# Mutating a minibinder against GldH

The target was the gliding motility lipoprotein GldH from Apibacter.

Target sequence: MKKIVSFFILVTFLSQCKNNYEFSEVKNINNTWLKTDTLKFNVKIKNPQEKKNINFIVRNNNEYPFMNIYFFVQIKKGDTIIQKMDTVNYNLSDVTGKWLGKGMGEVKEIYYRYKENFSFPKEGDYTISIVQGMRKDTLVGIEDFGVSIE

Starting binder: QEEKIHYSVTELALAMFAYDYAHGLLKDQPRPGEEDDDEDTIEFDPNDPETQRLFRIYEEYQAQQ

Structure prediction before any mutation:
């Protein structure tokens, strides 16, 4: 009986830890990101009464030629605009060219806080769309891009 | 009854980029030792009809509330 109770408590605790990531997905860009390639993340929001943090995950390699990266970001629910397209600018390296991301070897990973305490108005399905905003038609040096929501 | 004009995300992003570029709001920062290579660099000619179309998309989108 005591072992069964301990197991149920542990399972409940692990289930609560999983709820810290309402959404998490990483897409493989594979080193070339065309300006016409829109990344789309289909997100299901279950608890809209709880404010969410929206993070971006970027994995770059040594071919990336800039210190910074621009993204154009839009959030929709069906045809309803939830977040009008905005522009964000993040640093991948410092002024000396040292990568700010972490990792062993060539690929570095960094997280950015896109939104803090964001309110999704309803439960249901949302689309978060991302387009690279650099002056390159083909942007080289990004391996993966991801979105997490907590 | 008028149909709403819907812009693709790709068209909106390109319109946003064209507008921001024309107003000096985008600044690519080359890493030390990287040369500014114009290969694959996007340029917008204000006399080009496509650039003018993109500016109209930006203005129409911003006017929507």
């Amino acid at each position: 009986m005591k072992k069964i109770v301990s197991f149920f408590i542990l399972v409940t605790f692990l289930s609560q830890c999983k709820n810290n990531y309402e959404f998490s997905e990483v897409k493989n860009i594979n080193n070339t990101w065309l300006k016409t390639d829109t990344l789309k993340f289909n997100v299901k929001i279950k608890n809209p009464q709880e404010k969410k943090n929206i993070n971006f995950i970027v994995r770059n390699n040594n071919e990336y030629p800039f210190m910074n990266i621009y993204f154009f970001v839009q959030i929709k629910k069906g045809d309803t605009i939830i977040q009008k397209m905005d522009t964000v600018n993040y640093n991948l390296s410092d002024v000396t060219g040292k990568w700010l991301g972490k990792g062993m070897g060539e690929v570095k990973e960094i997280y950015y806080r896109y939104k803090e305490n964001f309110s999704f108005p309803k439960e249901g399905d949302y689309t978060i769309s991302i387009v690279q905003g650099m002056r390159k038609d083909t942007l080289v040096g990004i391996e993966d891009f991801g979105v997490s929501i907590e | 009854q008028e149909e709403k004009i819907h812009y693709s995300v790709t068209e909106l992003a390109l319109a946003m980029f064209a507008y921001d570029y024309a107003h000096g709001l985008l600044k690519d920062q080359p890493r030390p030792g990287e040369e500014d290579d114009d290969e694959d660099t996007i340029e917008f000619d204000p006399n080009d009809p496509e650039t003018q179309r993109l500016f109209r998309i930006y203005e129409e989108y911003q006017a929507q509330q």

All structures and binding outcomes described here came from computation, and none was measured.

## Mutant 1

The variant with lysine 27 to leucine and tyrosine 61 to isoleucine was predicted to lose affinity relative to the starting binder, the first template. Position 27 kept its backbone hydrogen bonds to target Asn68 and Tyr70. In the binder's second helix, Tyr61 had packed against and hydrogen-bonded to target Lys84 and Met85, whereas Ile61 found no lasting contact. That loss was the likelier cause, although neither mutation was tested alone.

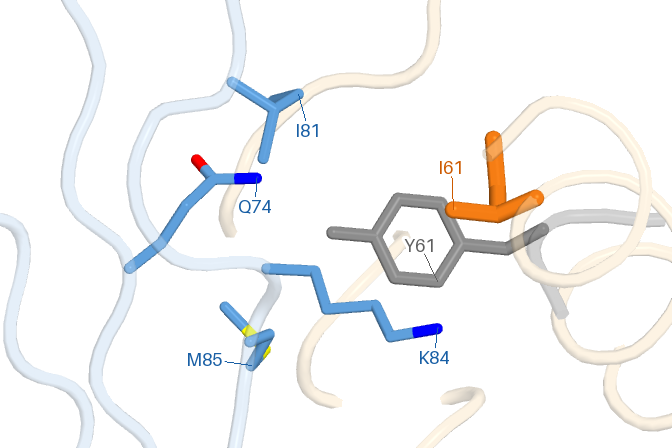
Tyrosine 61 (gray) to isoleucine (orange), with target Gln74, Ile81, Lys84 and Met85 in blue. Only one of the repeated predictions is pictured each time, with dashes for its possible hydrogen bonds; the discussion ignores those that don't recur across predictions.

## Mutant 2

The binder was changed by valine 9 to threonine, tyrosine 21 to aspartate and proline 32 to methionine, with no net effect on predicted binding. Thr9 traded packing against target Ser129 for a hydrogen bond to Gln74. Asp21 met target Arg135 with a salt bridge in place of packing and a hydrogen bond, and Met32 kept target Thr96 but lost Gly97. Gains and losses may have cancelled, and the template stayed.

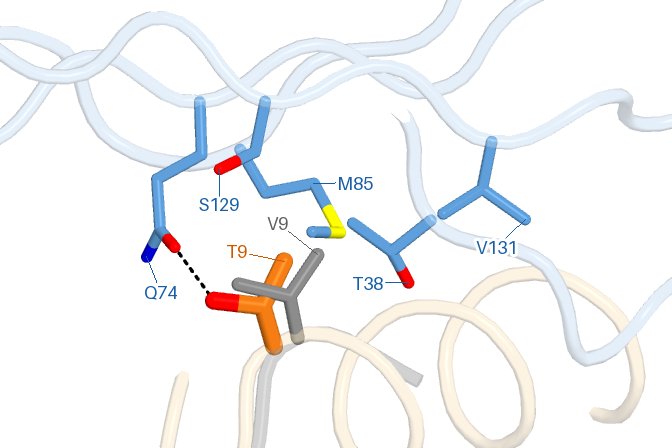
Valine 9 to threonine, with target Thr38, Gln74 and Ser129.

## Mutant 3

With alanine 13 to glutamate and glutamine 62 to histidine, the target was expected to be held far more weakly. Ala13, in the binder's first helix, had nestled against target Phe72, Met85 and Val131, while Gln62 had only grazed target Lys84. The mutant could not be placed reliably on the target. Forcing a larger, charged side chain into that hydrophobic patch was a plausible cause.

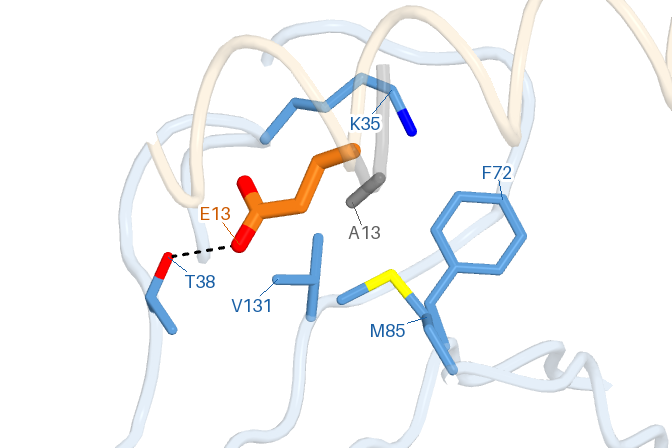
Alanine 13 to glutamate, with target Lys35, Thr38, Phe72, Met85 and Val131.

## Mutant 4

Leucine 12 to methionine with lysine 27 to tyrosine was a predicted regression from the template. Met12 still lay against target Met85, and Tyr27 preserved the backbone hydrogen bonds to target Asn68 and Tyr70. Binder Phe17 lost touch with target Gly133, but that had also happened in the neutral mutant 2, so the contacts left the decline unexplained.

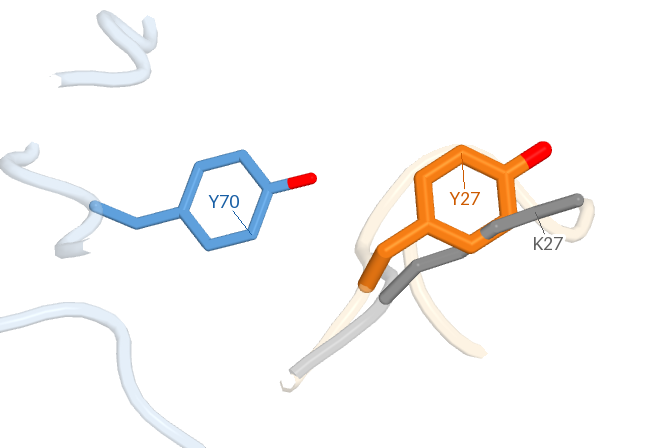
Lysine 27 to tyrosine, with target Tyr70.

## Mutant 5

Set against the template, the variant with alanine 13 to glutamate and glutamine 62 to methionine was far inferior in computed binding. Again, no dependable bound structure emerged. A different residue at position 62 had given the same result as in mutant 3, strengthening the suspicion that glutamate did not suit the patch formed by target Phe72, Met85 and Val131.

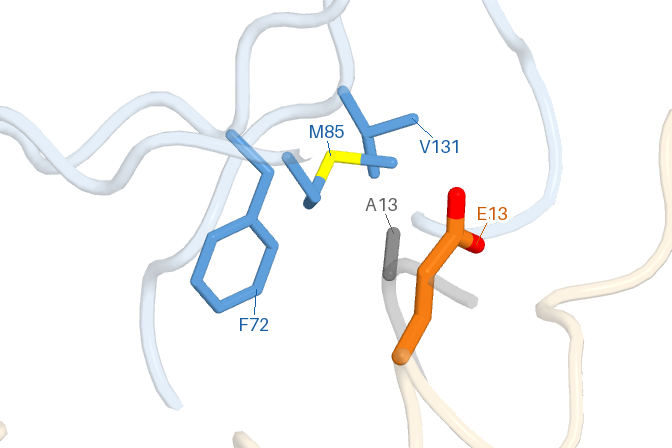
Alanine 13 to glutamate, with target Phe72, Met85 and Val131.

## Mutant 6

Alanine 13 to tyrosine with glutamine 62 to aspartate was predicted to be a large setback. Tyr13 reached target Lys35 and the Gln132 backbone but left Met85, and Asp62 formed a salt bridge with target Lys84. Meanwhile, binder Thr10 and Tyr61 lost hydrogen bonds to target Thr38 and Lys84, respectively. Both glutamate and tyrosine had now fared badly at position 13, suggesting little room there for a larger side chain.

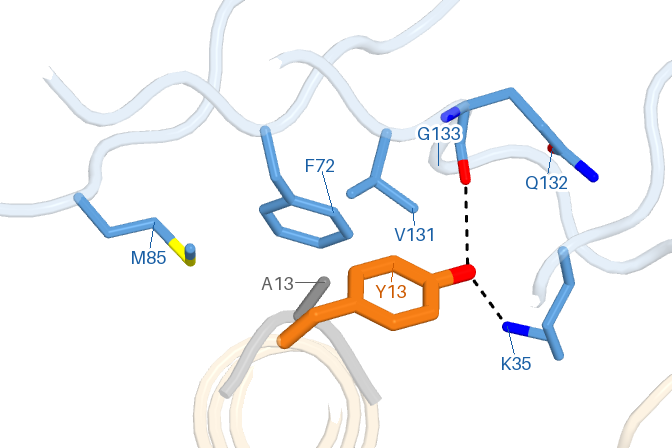
Alanine 13 to tyrosine, with target Lys35, Phe72, Met85, Val131 and Gln132.

## Mutant 7

The variant with threonine 10 to glutamate and leucine 25 to lysine was predicted to gain affinity. Glu10 kept a hydrogen bond to target Thr38 but gave up packing against Thr36, and Lys25, like the leucine, only brushed target Tyr70. These contacts did not explain the gain, though the new carboxylate may have suited nearby target Lys35 and Lys40. This mutant became the template.

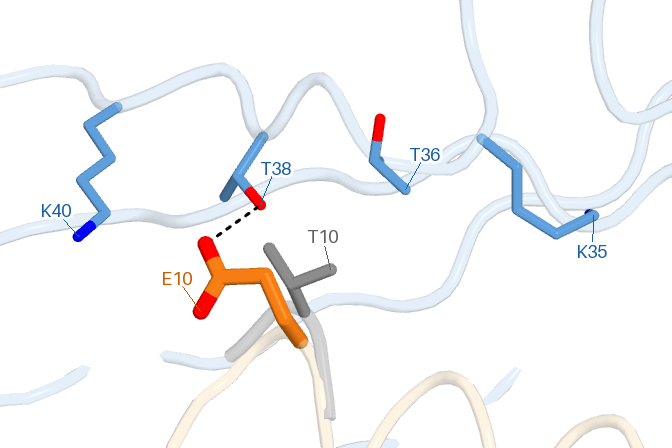
Threonine 10 to glutamate, with target Lys35, Thr36, Thr38 and Lys40.

## Mutant 8

The binder was changed by phenylalanine 17 to tyrosine and threonine 41 to serine, and modelled binding was impaired. Tyr17 retained the ring's contacts with target Phe72, Gly133, Met134 and Arg135. Thr41 had rested against target Arg135 and hydrogen-bonded to Lys136, but serine hardly reached either. A looser loop or the cost of partly burying the tyrosine hydroxyl could have been responsible.

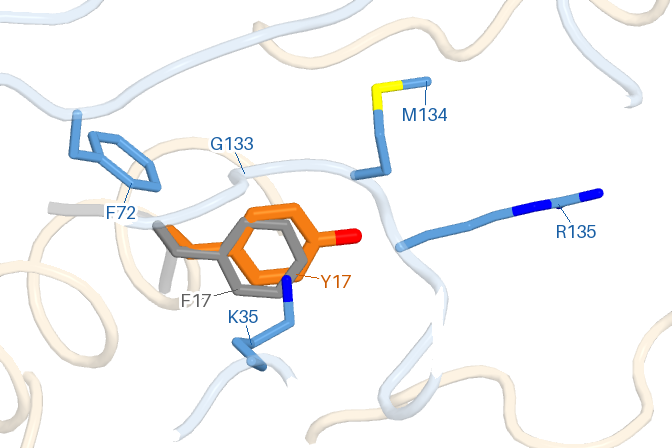
Phenylalanine 17 to tyrosine, with target Phe72, Gly133, Met134 and Arg135.

## Mutant 9

With glutamate 10 to glutamine and leucine 26 to phenylalanine, the target was expected to be held more weakly. Gln10 lost the charge but added hydrogen bonds to the backbone of target Lys35 and Thr36. Leu26 had packed against target Tyr70 and Phe72, whereas Phe26 merely skimmed target Arg135. The extra hydrogen bonds apparently could not offset the lost charge, the lost packing, or both.

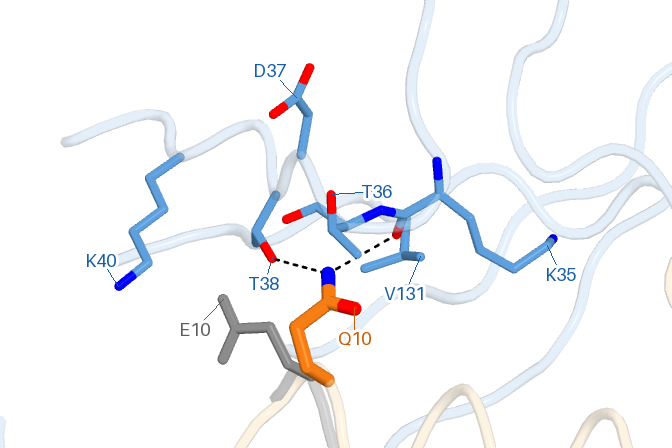
Glutamate 10 to glutamine, with target Lys35, Thr36 and Thr38.

## Mutant 10

Leucine 12 to glutamate with leucine 26 to phenylalanine was a steep regression in predicted binding. This time Phe26 settled against target Tyr70, Phe72 and Thr87, so lost packing at that position could not explain both mutants. Glu12 gained a hydrogen bond to target Gln74 but remained against hydrophobic Met85, where shielding a carboxylate from water may have been costly.

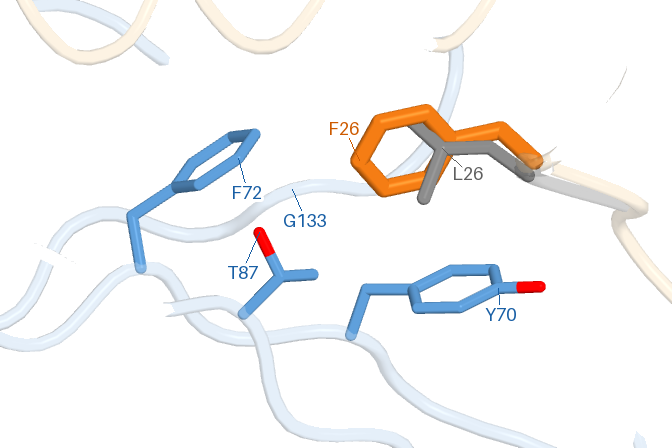
Leucine 26 to phenylalanine, with target Tyr70, Phe72 and Thr87.

## Mutant 11

Set against the template, the variant with histidine 6 to aspartate and methionine 16 to glutamine was superior in computed binding. Neither residue at position 6 made a stable contact, and Gln16 kept target Phe72 while releasing Met85 and Asp86. Elsewhere, binder Lys25 gained a backbone hydrogen bond to target Tyr70, and binder Ile42 packed against target Arg135. These indirect gains may have helped, but the cause was unclear. Both mutations were carried forward.

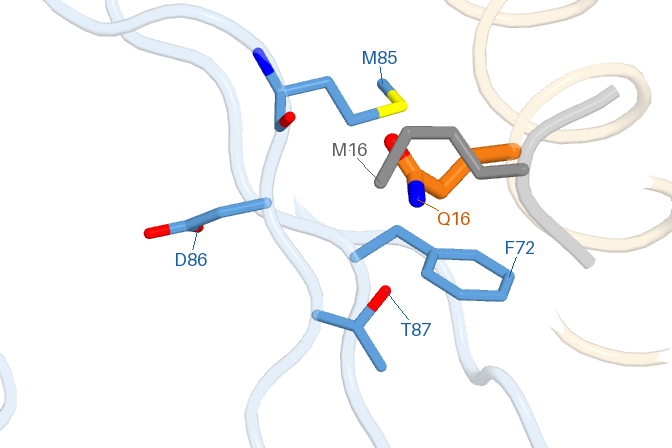
Methionine 16 to glutamine, with target Phe72, Met85, Asp86 and Thr87.

## Mutant 12

Aspartate 20 to leucine with lysine 27 to proline was predicted to be a wash. Leu20 gave up a hydrogen bond to target Thr87, while binder Gln16 gained bonds to that residue and the target Asp86 backbone. Pro27, lacking a backbone amide hydrogen, kept the bond to target Tyr70 but not to Asn68. The exchanges seemed to balance, and the template was retained.

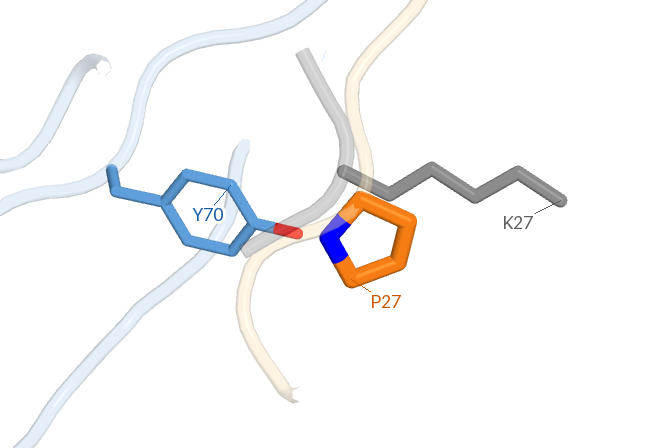
Lysine 27 to proline, with target Tyr70.

## Mutant 13

The variant with leucine 12 to alanine and aspartate 20 to asparagine was predicted to lose affinity. Asn20 preserved the hydrogen bond to target Thr87. The short Ala12, however, scarcely reached target Met85, and binder Ala13 lost its contact with that methionine too. Reduced hydrophobic cover over it was the likelier explanation.

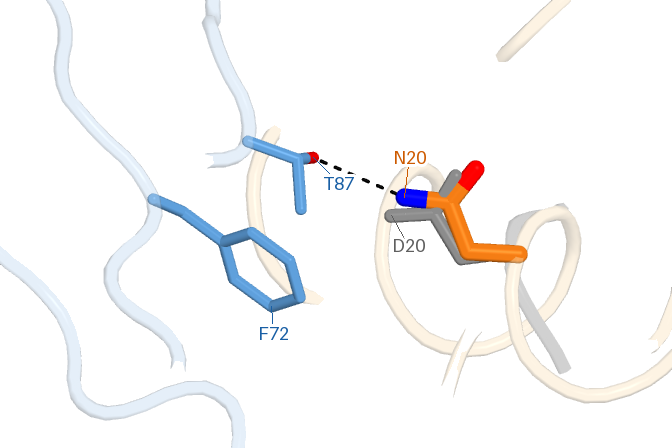
Aspartate 20 to asparagine, with target Phe72 and Thr87.

## Mutant 14

The binder was changed by lysine 25 to arginine and arginine 31 to aspartate, and modelled binding was severely impaired. Arg31 had stretched across target Pro65, Phe66, Met67 and Trp99 and hydrogen-bonded to the Gly97 backbone. Of these partners, the shorter aspartate kept only Pro65 and Phe66. Losing that reach probably mattered, although position 25 also lost its backbone bond to target Tyr70.

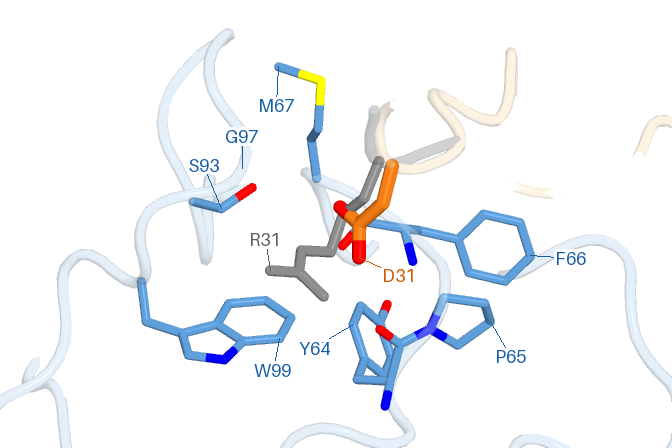
Arginine 31 to aspartate, with target Pro65, Phe66, Met67, Gly97 and Trp99.

## Mutant 15

With aspartate 20 to valine and threonine 41 to aspartate, the target was expected to be held far more weakly. Val20 exchanged the hydrogen bond to target Thr87 for packing against Phe72, and Asp41 formed salt bridges with target Arg135 and Lys136. The contacts did not account for so large a drop. Valine's branched side chain may have strained the helix, or another carboxylate may have disturbed an already acidic binder loop.

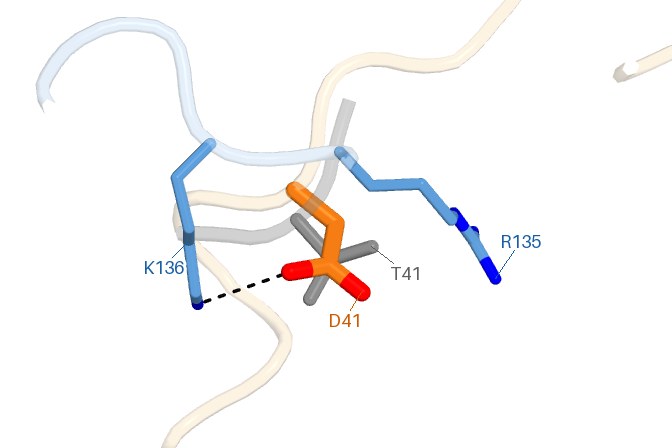
Threonine 41 to aspartate, with target Arg135 and Lys136.

## Mutant 16

Phenylalanine 17 to leucine, aspartate 20 to leucine and aspartate 28 to asparagine together gave a predicted improvement on the template. Leu17 kept target Phe72 and Arg135, trading Lys35 and Met134 for Gly133. Leu20 packed against target Thr87 instead of hydrogen-bonding to it, and Asn28 shifted a hydrogen bond from the backbone of target Arg135 to that of Met134. Binder Asp36 gained a backbone hydrogen bond to target Lys136, and binder Asp37 a salt bridge with target Arg135.

Leucine's preference for helices and the new loop contacts may have contributed, but no single mutation could be credited. All three were kept.

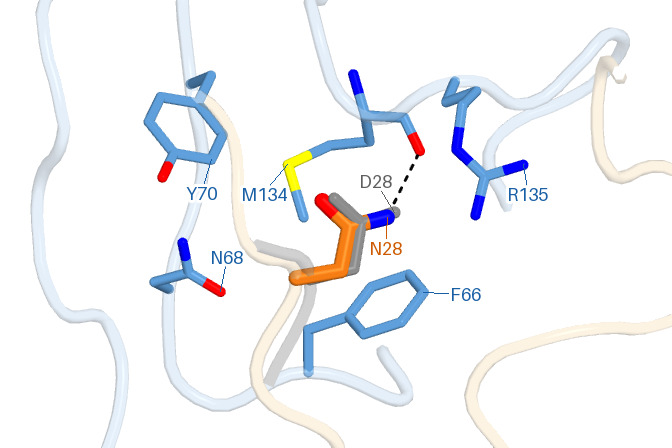
Aspartate 28 to asparagine, with target Phe66, Met134 and Arg135.

## What the predictions favored

Mutant 16 was the best design, with a confidently modelled interface and far better predicted binding than the start. It combined its own mutations with those of mutants 7 and 11.

Final binder: QEEKIDYSVEELALAQLAYLYAHGKLKNQPRPGEEDDDEDTIEFDPNDPETQRLFRIYEEYQAQQ

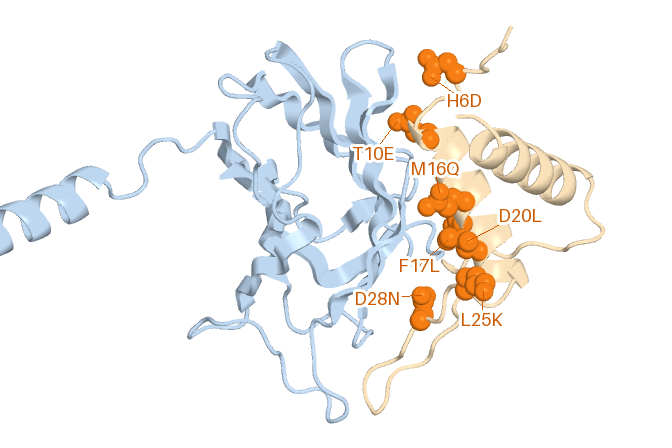
The final complex, with the target pale blue, the binder pale orange and side chains that differ from the start as orange spheres.

Along the binder's first helix, the predictions favored a small Ala13 against target Met85 and Val131, with hydrophobic Leu12 and Leu17 covering target Met85 and Phe72. Glu10, Gln16 and Leu20 accompanied improvements, the first hydrogen-bonding to target Thr38 and the others meeting target Thr87. In the second helix, they favored aromatic Tyr61 against target Lys84 and Met85.

In the binder's long loop, they favored aliphatic Leu26 on target Tyr70, neutral Asn28 beside target Met134, and a long Arg31 reaching target Trp99. Backbone hydrogen bonds from binder positions 27, 29, 31, 40 and 42 fastened this loop to the target, while Thr41 and acidic Asp37 and Asp38 engaged the target's Arg135 and Lys136 patch.

The predictions disfavored mutants with a larger residue at binder position 13, a charged or shortened one at 12, phenylalanine at 26, aspartate at 31, or valine at 20 paired with aspartate at 41. Because mutations always came in groups, each preference remained an inference. New salt bridges alone were a poor guide, appearing in mutants predicted to bind better, equally and far worse.